# Mutations in a helical minibinder against a bacterial DUF2017 family protein

The binder covered a mainly helical surface of the target, a bacterial DUF2017 family protein, together with adjoining strand and loop residues. It was 63 residues long and faced the target with helices 1 and 3. All structures and binding outcomes described here were computed, not measured.

Target sequence: MFIAVRRRDNEDFVLEMSPPLFQFLHLLPDRLREVLDSPDFTSRALQRLFPPAYSDPDRETEYRQLIAGDLLAQRMAKIEAFEQILARGEIAELGARIVVPASQFDATLSFLNDLRVVLAEELEIEDEDWEARLQPNDPRADQILMLHLLGSLEQGLLEATGMVDFEIDPDDVSR

Starting binder: MIDLREETELSKRLIEEYRRFLETGDSDELEEFLDYVEEEVPDDPDFRFLVRFFRRMIERYRR

This is the structural model for those sequences.
């Protein structure tokens, strides 16, 4: 399943996808917001997003109280930016189309990466061989597919910048 | 095979039903609609992905 990414002359990114994939993207902000709204920072996903600065629990608590508002606000701003990108999406001739402004490229990649970190923690990936042990009916198959979708989005955005040497140009329609 | 407008309406309805499920905890309408979508677009890989995803979320959320 494909999300095509190309870069405009004004350096904005155009993403084209099927309507069901477009609507599915609307759940991604909800998913990350759900984790960030958790009152329990002891979860492994939250610890990956907000690594401890101190081993002493009293110092770590004090540190988090001082900076946690800023860190949370930065992540919420990325979520809101992505939601606005989706809200401007349109049904075009070939499917759904969204535009990622060049000014929001870094925030978009950061949002996708934060969500991938959360999903990887929920999958409890423990060693290098985890994919080789997957069975066709693995109950986690849907999170794995979401992880692959997010990776494909990130890769497509990076390829459209020309920063990745090995990938197929999204503008190449021969595929 | 359904056209682009129908695909859009089906996919919007899926998200609406999922959000309703999250708010109410009642999966009956979502499960019924997932069966409908599988019947209407059985060979579409993207709808198949969504149906599988939502069925797994229903199972996970019940725990």
């Amino acid at each position: 399943m494909f999300i095509a990414v190309r870069r405009r002359d004004n350096e904005d990114f155009v993403l084209e996808m099927s309507p069901p994939l477009f609507q599915f993207l609307h759940l991604l902000p909800d998913r990350l917001r759900e984790v960030l709204d958790s009152p329990d920072f002891t979860s492994r996903a939250l610890q990956r997003l907000f690594p401890p600065a101190y081993s002493d629990p009293d110092r770590e608590t004090e540190y988090r109280q001082l900076i946690a508002g800023d860190l949370l606000a930065q992540r919420m701003a990325k979520i809101e930016a992505f939601e606005q990108i989706l809200a401007r999406g349109e049904i075009a001739e070939l499917g759904a189309r969204i535009v990622v402004p060049a000014s929001q490229f870094d925030a978009t990649l950061s949002f996708l990466n934060d969500l991938r970190v959360v999903l990887a923690e929920e999958l409890e990936i423990e060693d290098e061989d985890w994919e080789a042990r997957l069975q066709p009916n693995d109950p986690r198959a849907d999170q794995i597919l979401m992880l692959h979708l997010l990776g494909s989005l990130e890769q497509g955005l990076l390829e459209a910048t020309g920063m990745v040497d090995f990938e197929i140009d999204p503008d190449d329609v021969s595929r | 095979m359904i056209d682009l407008r129908e695909e859009t309406e089906l996919s919007k309805r899926l998200i609406e039903e999922y959000r309703r499920f999250l708010e109410t905890g009642d999966s009956d309408e979502l499960e019924e609609f997932l069966d409908y979508v599988e019947e209407e677009v059985p060979d579409d890989p993207d709808f198949r992905f969504l149906v599988r995803f939502f069925r797994r979320m229903i199972e996970r959320y019940r725990r």

Each variant was made from, and compared with, the best design so far. Mutations always refer to the binder.

## F49D

F49, in helix 3, lay against target F24 and L145. When it became aspartate, predicted binding was far poorer. No reliable bound arrangement emerged, probably because a short, charged side chain could not replace an aromatic ring on this hydrophobic patch.

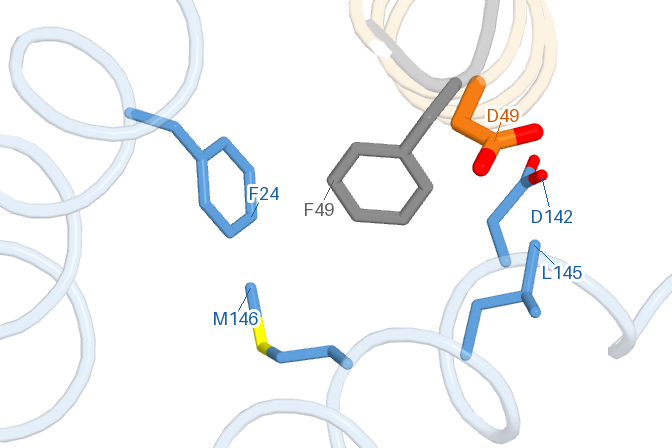
F49D overlaid on the earlier pose near target F24 and L145, with the old side chain gray, the new one orange and target residues blue. Here and below, any dashes link polar atoms that lie close in one sampled model; a bond that most other predictions lack is treated as absent in the text.

## L4F

L4, in helix 1, touched target P19, I91 and G95. It seemed that phenylalanine left predicted affinity lower. The binder's placement became uncertain, perhaps because a rigid ring fitted this site less well than leucine.

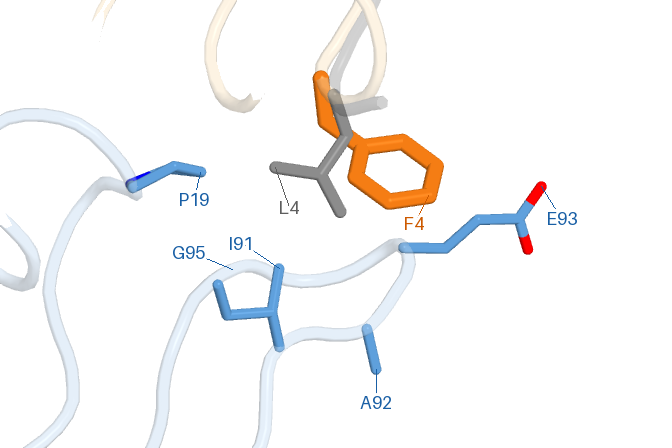
L4F near target P19, I91 and G95.

## V51I

V51, in helix 3, had no persistent contact with the target. In the V51I variant, predicted recognition was better, and the mutation was kept. I51 also stayed off the target, while F49 gained target L21 and R56 lost its packing against target D142. The extra methylene may have adjusted the binder's own packing.

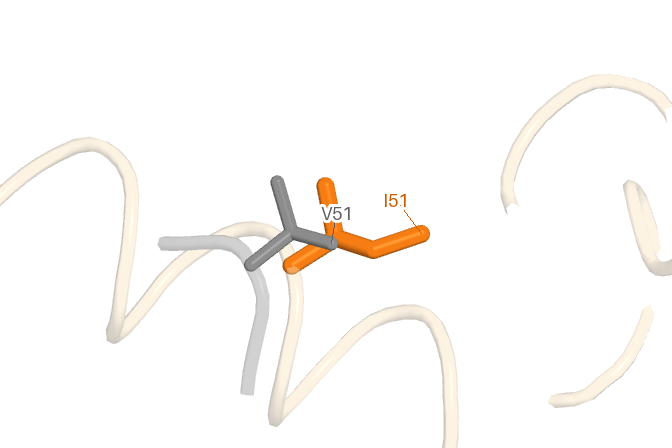
V51I, with no target residue close enough to show.

## E7I/T8F

In helix 1, E7 touched target P19 and T8 touched target I91. This variant, set against the best design so far, was a far weaker predicted binder. I7 reached target P19 and P20, F8 met P19, F22 and I91, and binder R5 gained I91, but F49 lost target L21. Added bulk on helix 1 may have disturbed the seating of helix 3.

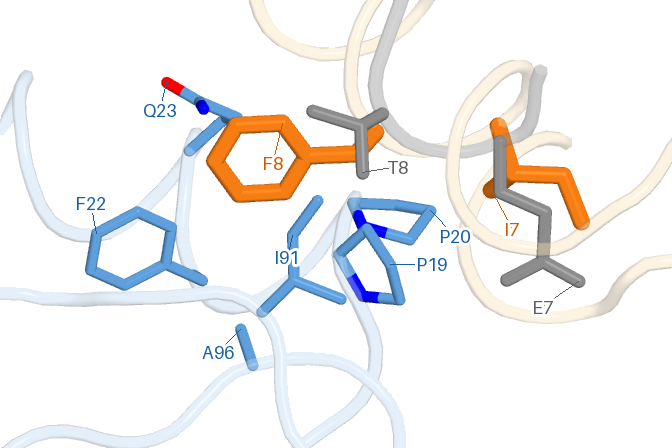
E7I/T8F near target P19, P20, F22 and I91.

## E7L/Y18L

E7 bordered target P19, and Y18, further along helix 1, rested on target L27. The paired leucines greatly impaired predicted binding. No dependable complex was obtained, and loss of the glutamate could not be separated from loss of the aromatic ring.

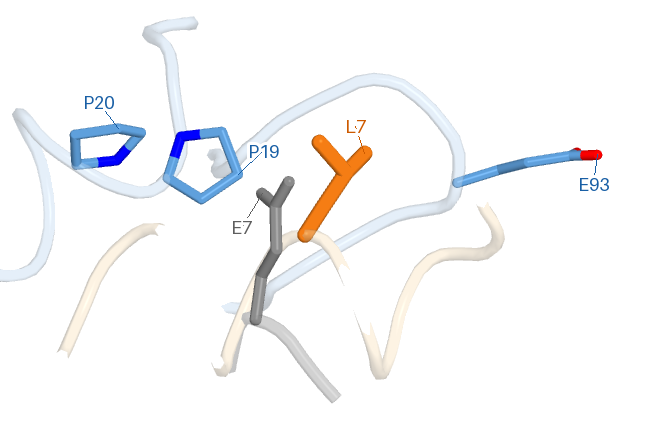
E7L near target P19, P20 and E93.

## E7Y/I15Q/L50M

Besides E7 at target P19, this variant changed I15, against target Q23 and L27, and L50 of helix 3, against target P20 and F24. For this binder, the combination severely hindered modelled binding. The pose was unresolved. A polar glutamine beside target L27 was one plausible cost among several.

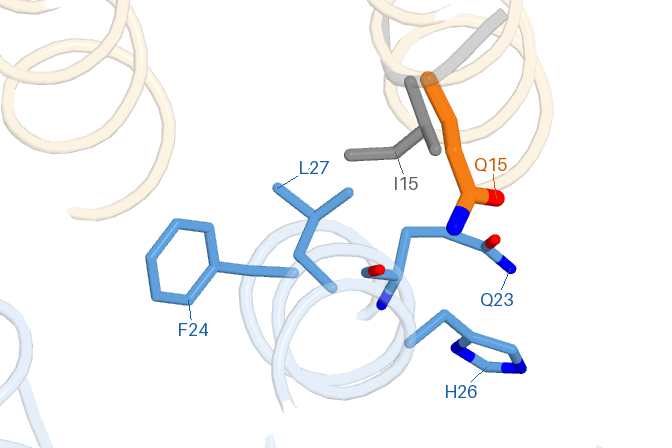
I15Q overlaid on the earlier pose near target Q23 and L27.

## L4E/E7Q/F53Q

L4 and E7 flanked target P19, while F53 in helix 3 contacted target F24, D142 and M146. With all three replaced, binding was expected to be far poorer. No convincing pose was found, consistent with polar groups replacing hydrophobic contacts on both helices.

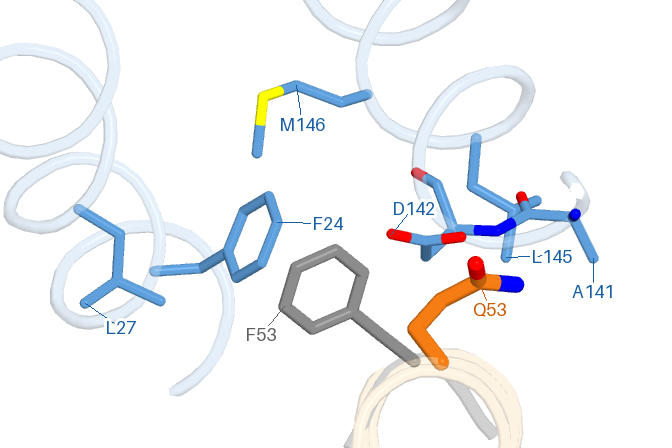
F53Q overlaid on the earlier pose near target F24, D142 and M146.

## F47Y

F47, in helix 3, leaned on target P20. Tyrosine appeared to leave predicted affinity much lower. The binder had no well-defined placement. As only a hydroxyl was added, the ring probably occupied a snug, nonpolar space, whether against the target or within the binder.

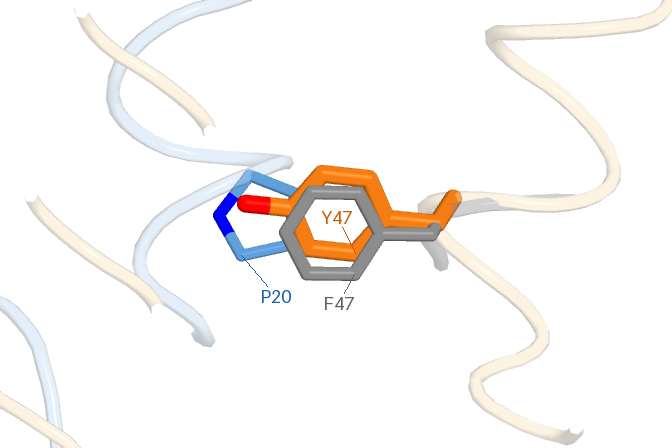
F47Y overlaid on the earlier pose beside target P20.

## D3S/F33R

Neither D3, in the N-terminal loop, nor F33, in helix 2, consistently touched the target. In this variant, predicted recognition was better, and both mutations were carried forward. The new residues also stayed clear, but F49 gained target L149 and R60 formed a hydrogen bond to target Q143. The benefit was presumably indirect and could not be assigned to either mutation.

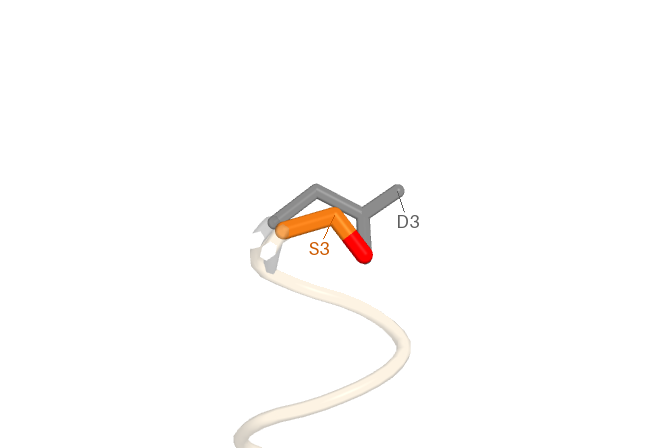
D3S, with no target residue within drawing range.

## T8V

T8 lay against target I91. The valine variant was a roughly equivalent predicted binder and was not adopted. V8 touched target P19 as well as I91, while L4 lost target G95. Valine matches threonine in shape, so the hydroxyl seemed dispensable.

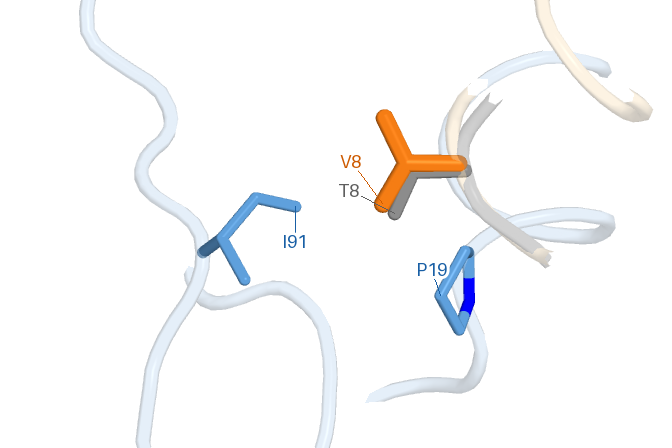
T8V beside target P19 and I91.

## I15V

I15, in helix 1, contacted target Q23 and L27. Shortening it to valine made little difference to predicted binding, and the best design so far stood. V15 retained both contacts, although F49 lost target L149. A smaller branched side chain apparently sufficed.

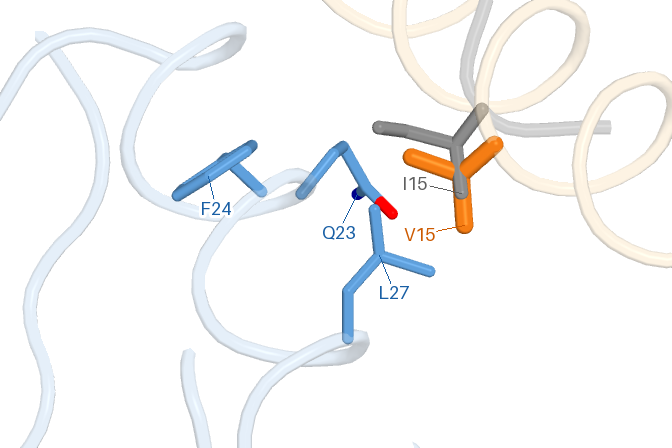
I15V near target Q23, F24 and L27.

## F47L/R60E

F47 touched target P20, and R60, late in helix 3, formed a salt bridge with target D142 and a hydrogen bond to Q143. Together, the mutations strongly hindered predicted binding. L47 still met P20, but E60 disengaged, and F49 lost target L21 and L149. R56 now paired with D142, evidently without compensating. Charge reversal near that aspartate was a likely cost, though the lost ring may also have mattered.

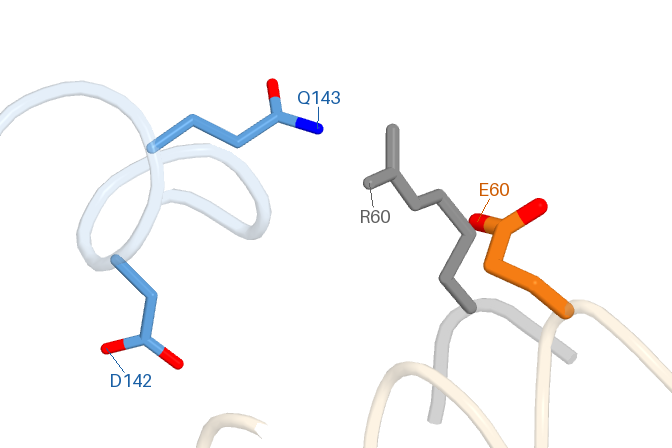
R60E near target D142 and Q143.

## T8I/M57N/R60K

T8 touched target I91, M57 in helix 3 touched target D142, and R60 bonded to D142 and Q143. When all three were changed, expected binding was far poorer. I8 met target P19 and I91 and N57 hydrogen-bonded to D142, but K60 only grazed Q143. Binder L4, F49 and R52 each lost a hydrophobic partner. Lysine kept the charge without the salt bridge, suggesting that arginine's reach or geometry mattered.

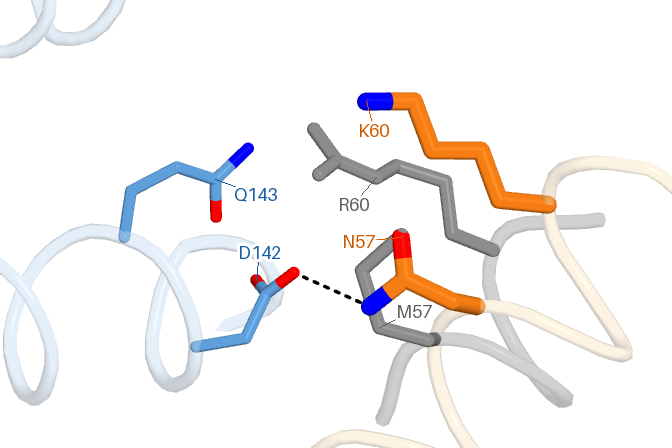
M57N/R60K near target D142 and Q143.

## L4K/E7K/R52K

L4 contacted target P19, I91, E93 and G95, E7 touched P19, and R52 in helix 3 lay along target L145. The three lysines seemed to leave predicted affinity far lower. K4 moved to target L94, hydrogen-bonding to its backbone, and K7 lost contact. K52 kept L145, but F49 lost target L21 and L149. Positive charge at the start of helix 1 may have unsettled the wider interface.

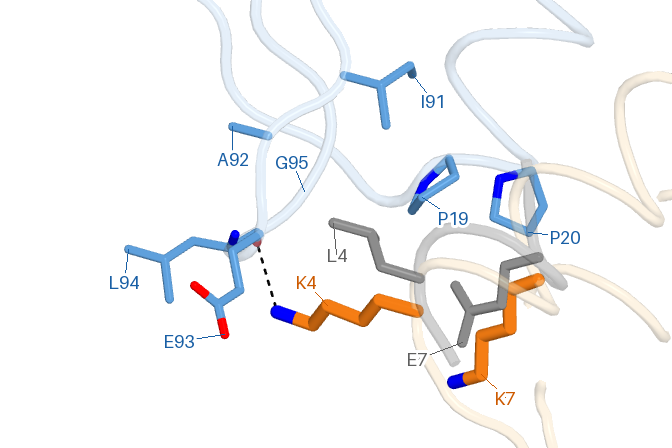
L4K/E7K near target P19, I91, L94 and G95.

## I15V/R52I/R63Q

I15 touched target Q23 and L27, R52 touched target L145, and the terminal R63 had no lasting contact. In this variant, predicted recognition was better, and all three mutations were kept. V15 and I52 retained the same partners, and Q63 remained free, so the contacts did not explain the gain. Since I15V alone had been neutral, the other mutations were likelier contributors, and isoleucine may have suited the nonpolar L145 better than arginine.

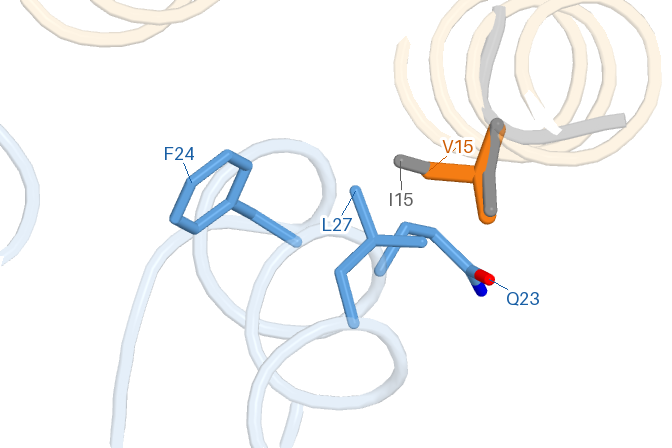
I15V beside target Q23, F24 and L27.

## K12E/F54L

K12 in helix 1 touched target Q23, and F54 in helix 3 touched target L27. Set against the best design so far, this variant was a weaker predicted binder. Both new residues only brushed their partners. R48 gained a salt bridge to target D142, but R19 lost its hydrogen bond to target H26, L4 lost target I91, and D46 lost target L21. The shorter side chains may have left the target helix less well covered.

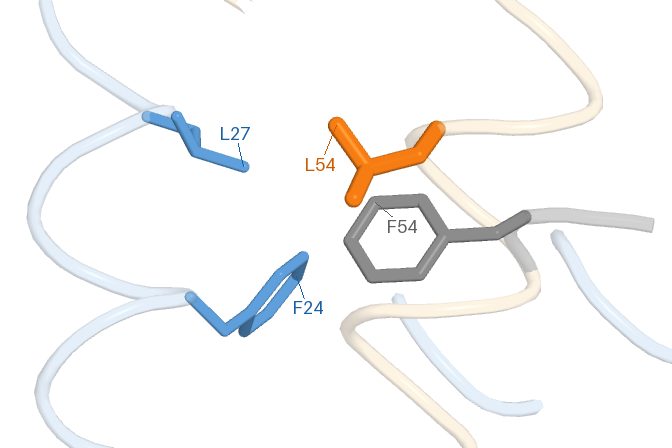
F54L near target F24 and L27.

## L4Y/F54Y/R56E

L4 met target P19, I91 and G95, and F54 met target L27. R56, in helix 3, lay against target P139 and D142 and hydrogen-bonded to the P139 backbone. The three mutations sharply impaired predicted binding. No trustworthy pose remained. A ring at position 4 had already been unfavorable alone, and E56 may have been repelled by D142.

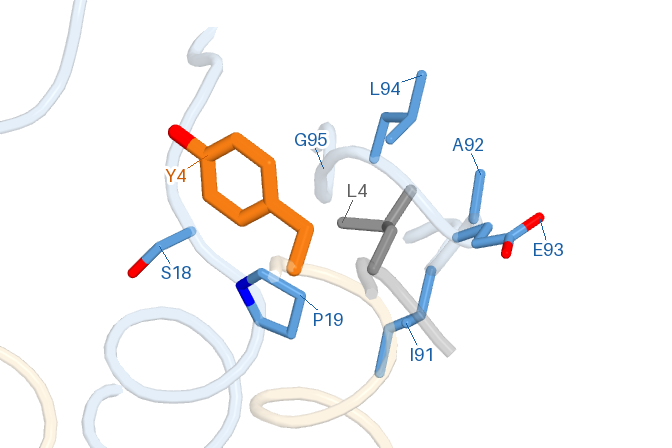
L4Y near target P19, I91 and G95.

## L4V/R19N

L4 touched target P19, I91 and G95. R19, in helix 1, touched target L27, hydrogen-bonded to the H26 backbone and formed a salt bridge with D30. For this binder, the pair was about neutral in predicted binding and was not retained. V4 shifted to target L94, and N19 scarcely reached L27. The lost polar bonds may have been worth little, as is common when they are exposed to solvent.

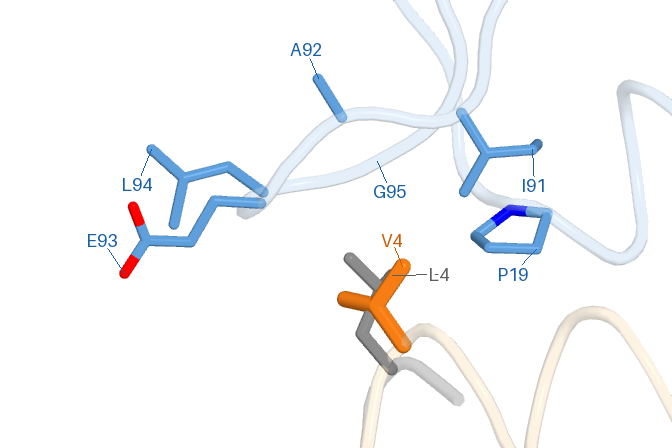
L4V near target P19, I91, L94 and G95.

## L50A/R56H

L50 lay against target P20 and F24, while R56 engaged target P139 and D142. With both replaced, binding was expected to be far poorer. A50 kept only F24, and H56 touched target A141 and D142 without the backbone hydrogen bond. Binder S11 and L14 gained F24, while L4 lost target I91 and G95 and E7 lost target P19. Helix 1 may have shifted toward the space that leucine vacated.

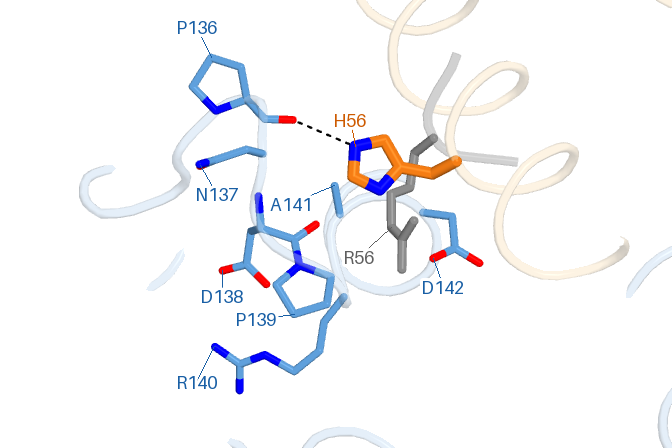
R56H near target P139, A141 and D142.

## The final design

The best design overall carried D3S/I15V/F33R/V51I/R52I/R63Q. Its predicted binding was far better than that of the starting binder, and its interface was modelled with confidence.

Final binder: MISLREETELSKRLVEEYRRFLETGDSDELEERLDYVEEEVPDDPDFRFLIIFFRRMIERYRQ

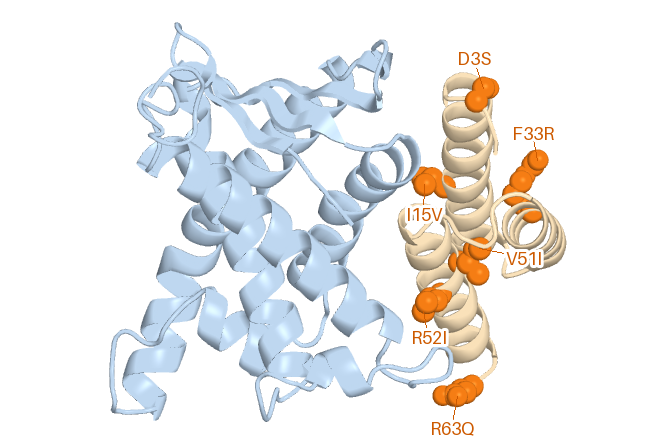
The final complex, with the target pale blue, the binder pale orange and the side chains changed from the start as orange spheres.

## What the predictions favor

The predictions favored a hydrophobic face on helix 3, with binder F47, F49, L50, I52, F53 and F54 covering target P20, L21, F24, L27, L145, M146 and L149. Single mutations argued most clearly against a hydroxyl on F47 and an aspartate in place of F49. Support for the other positions came from combined mutations, as did the preference for arginines at 56 and 60 beside target P139 and D142.

On helix 1, modest aliphatic side chains suited position 4, near target P19 and I91, and position 15, near Q23 and L27. Position 8 accepted threonine or valine, and R19 appeared replaceable. Every variant that changed E7 fared far worse, although none changed it alone.

The predictions disfavored rings or charges at position 4, extra bulk at position 8, a smaller or polar hydrophobic face, and acidic residues facing target D142. Every improvement left that face's phenylalanines intact and included a mutation outside the direct interface.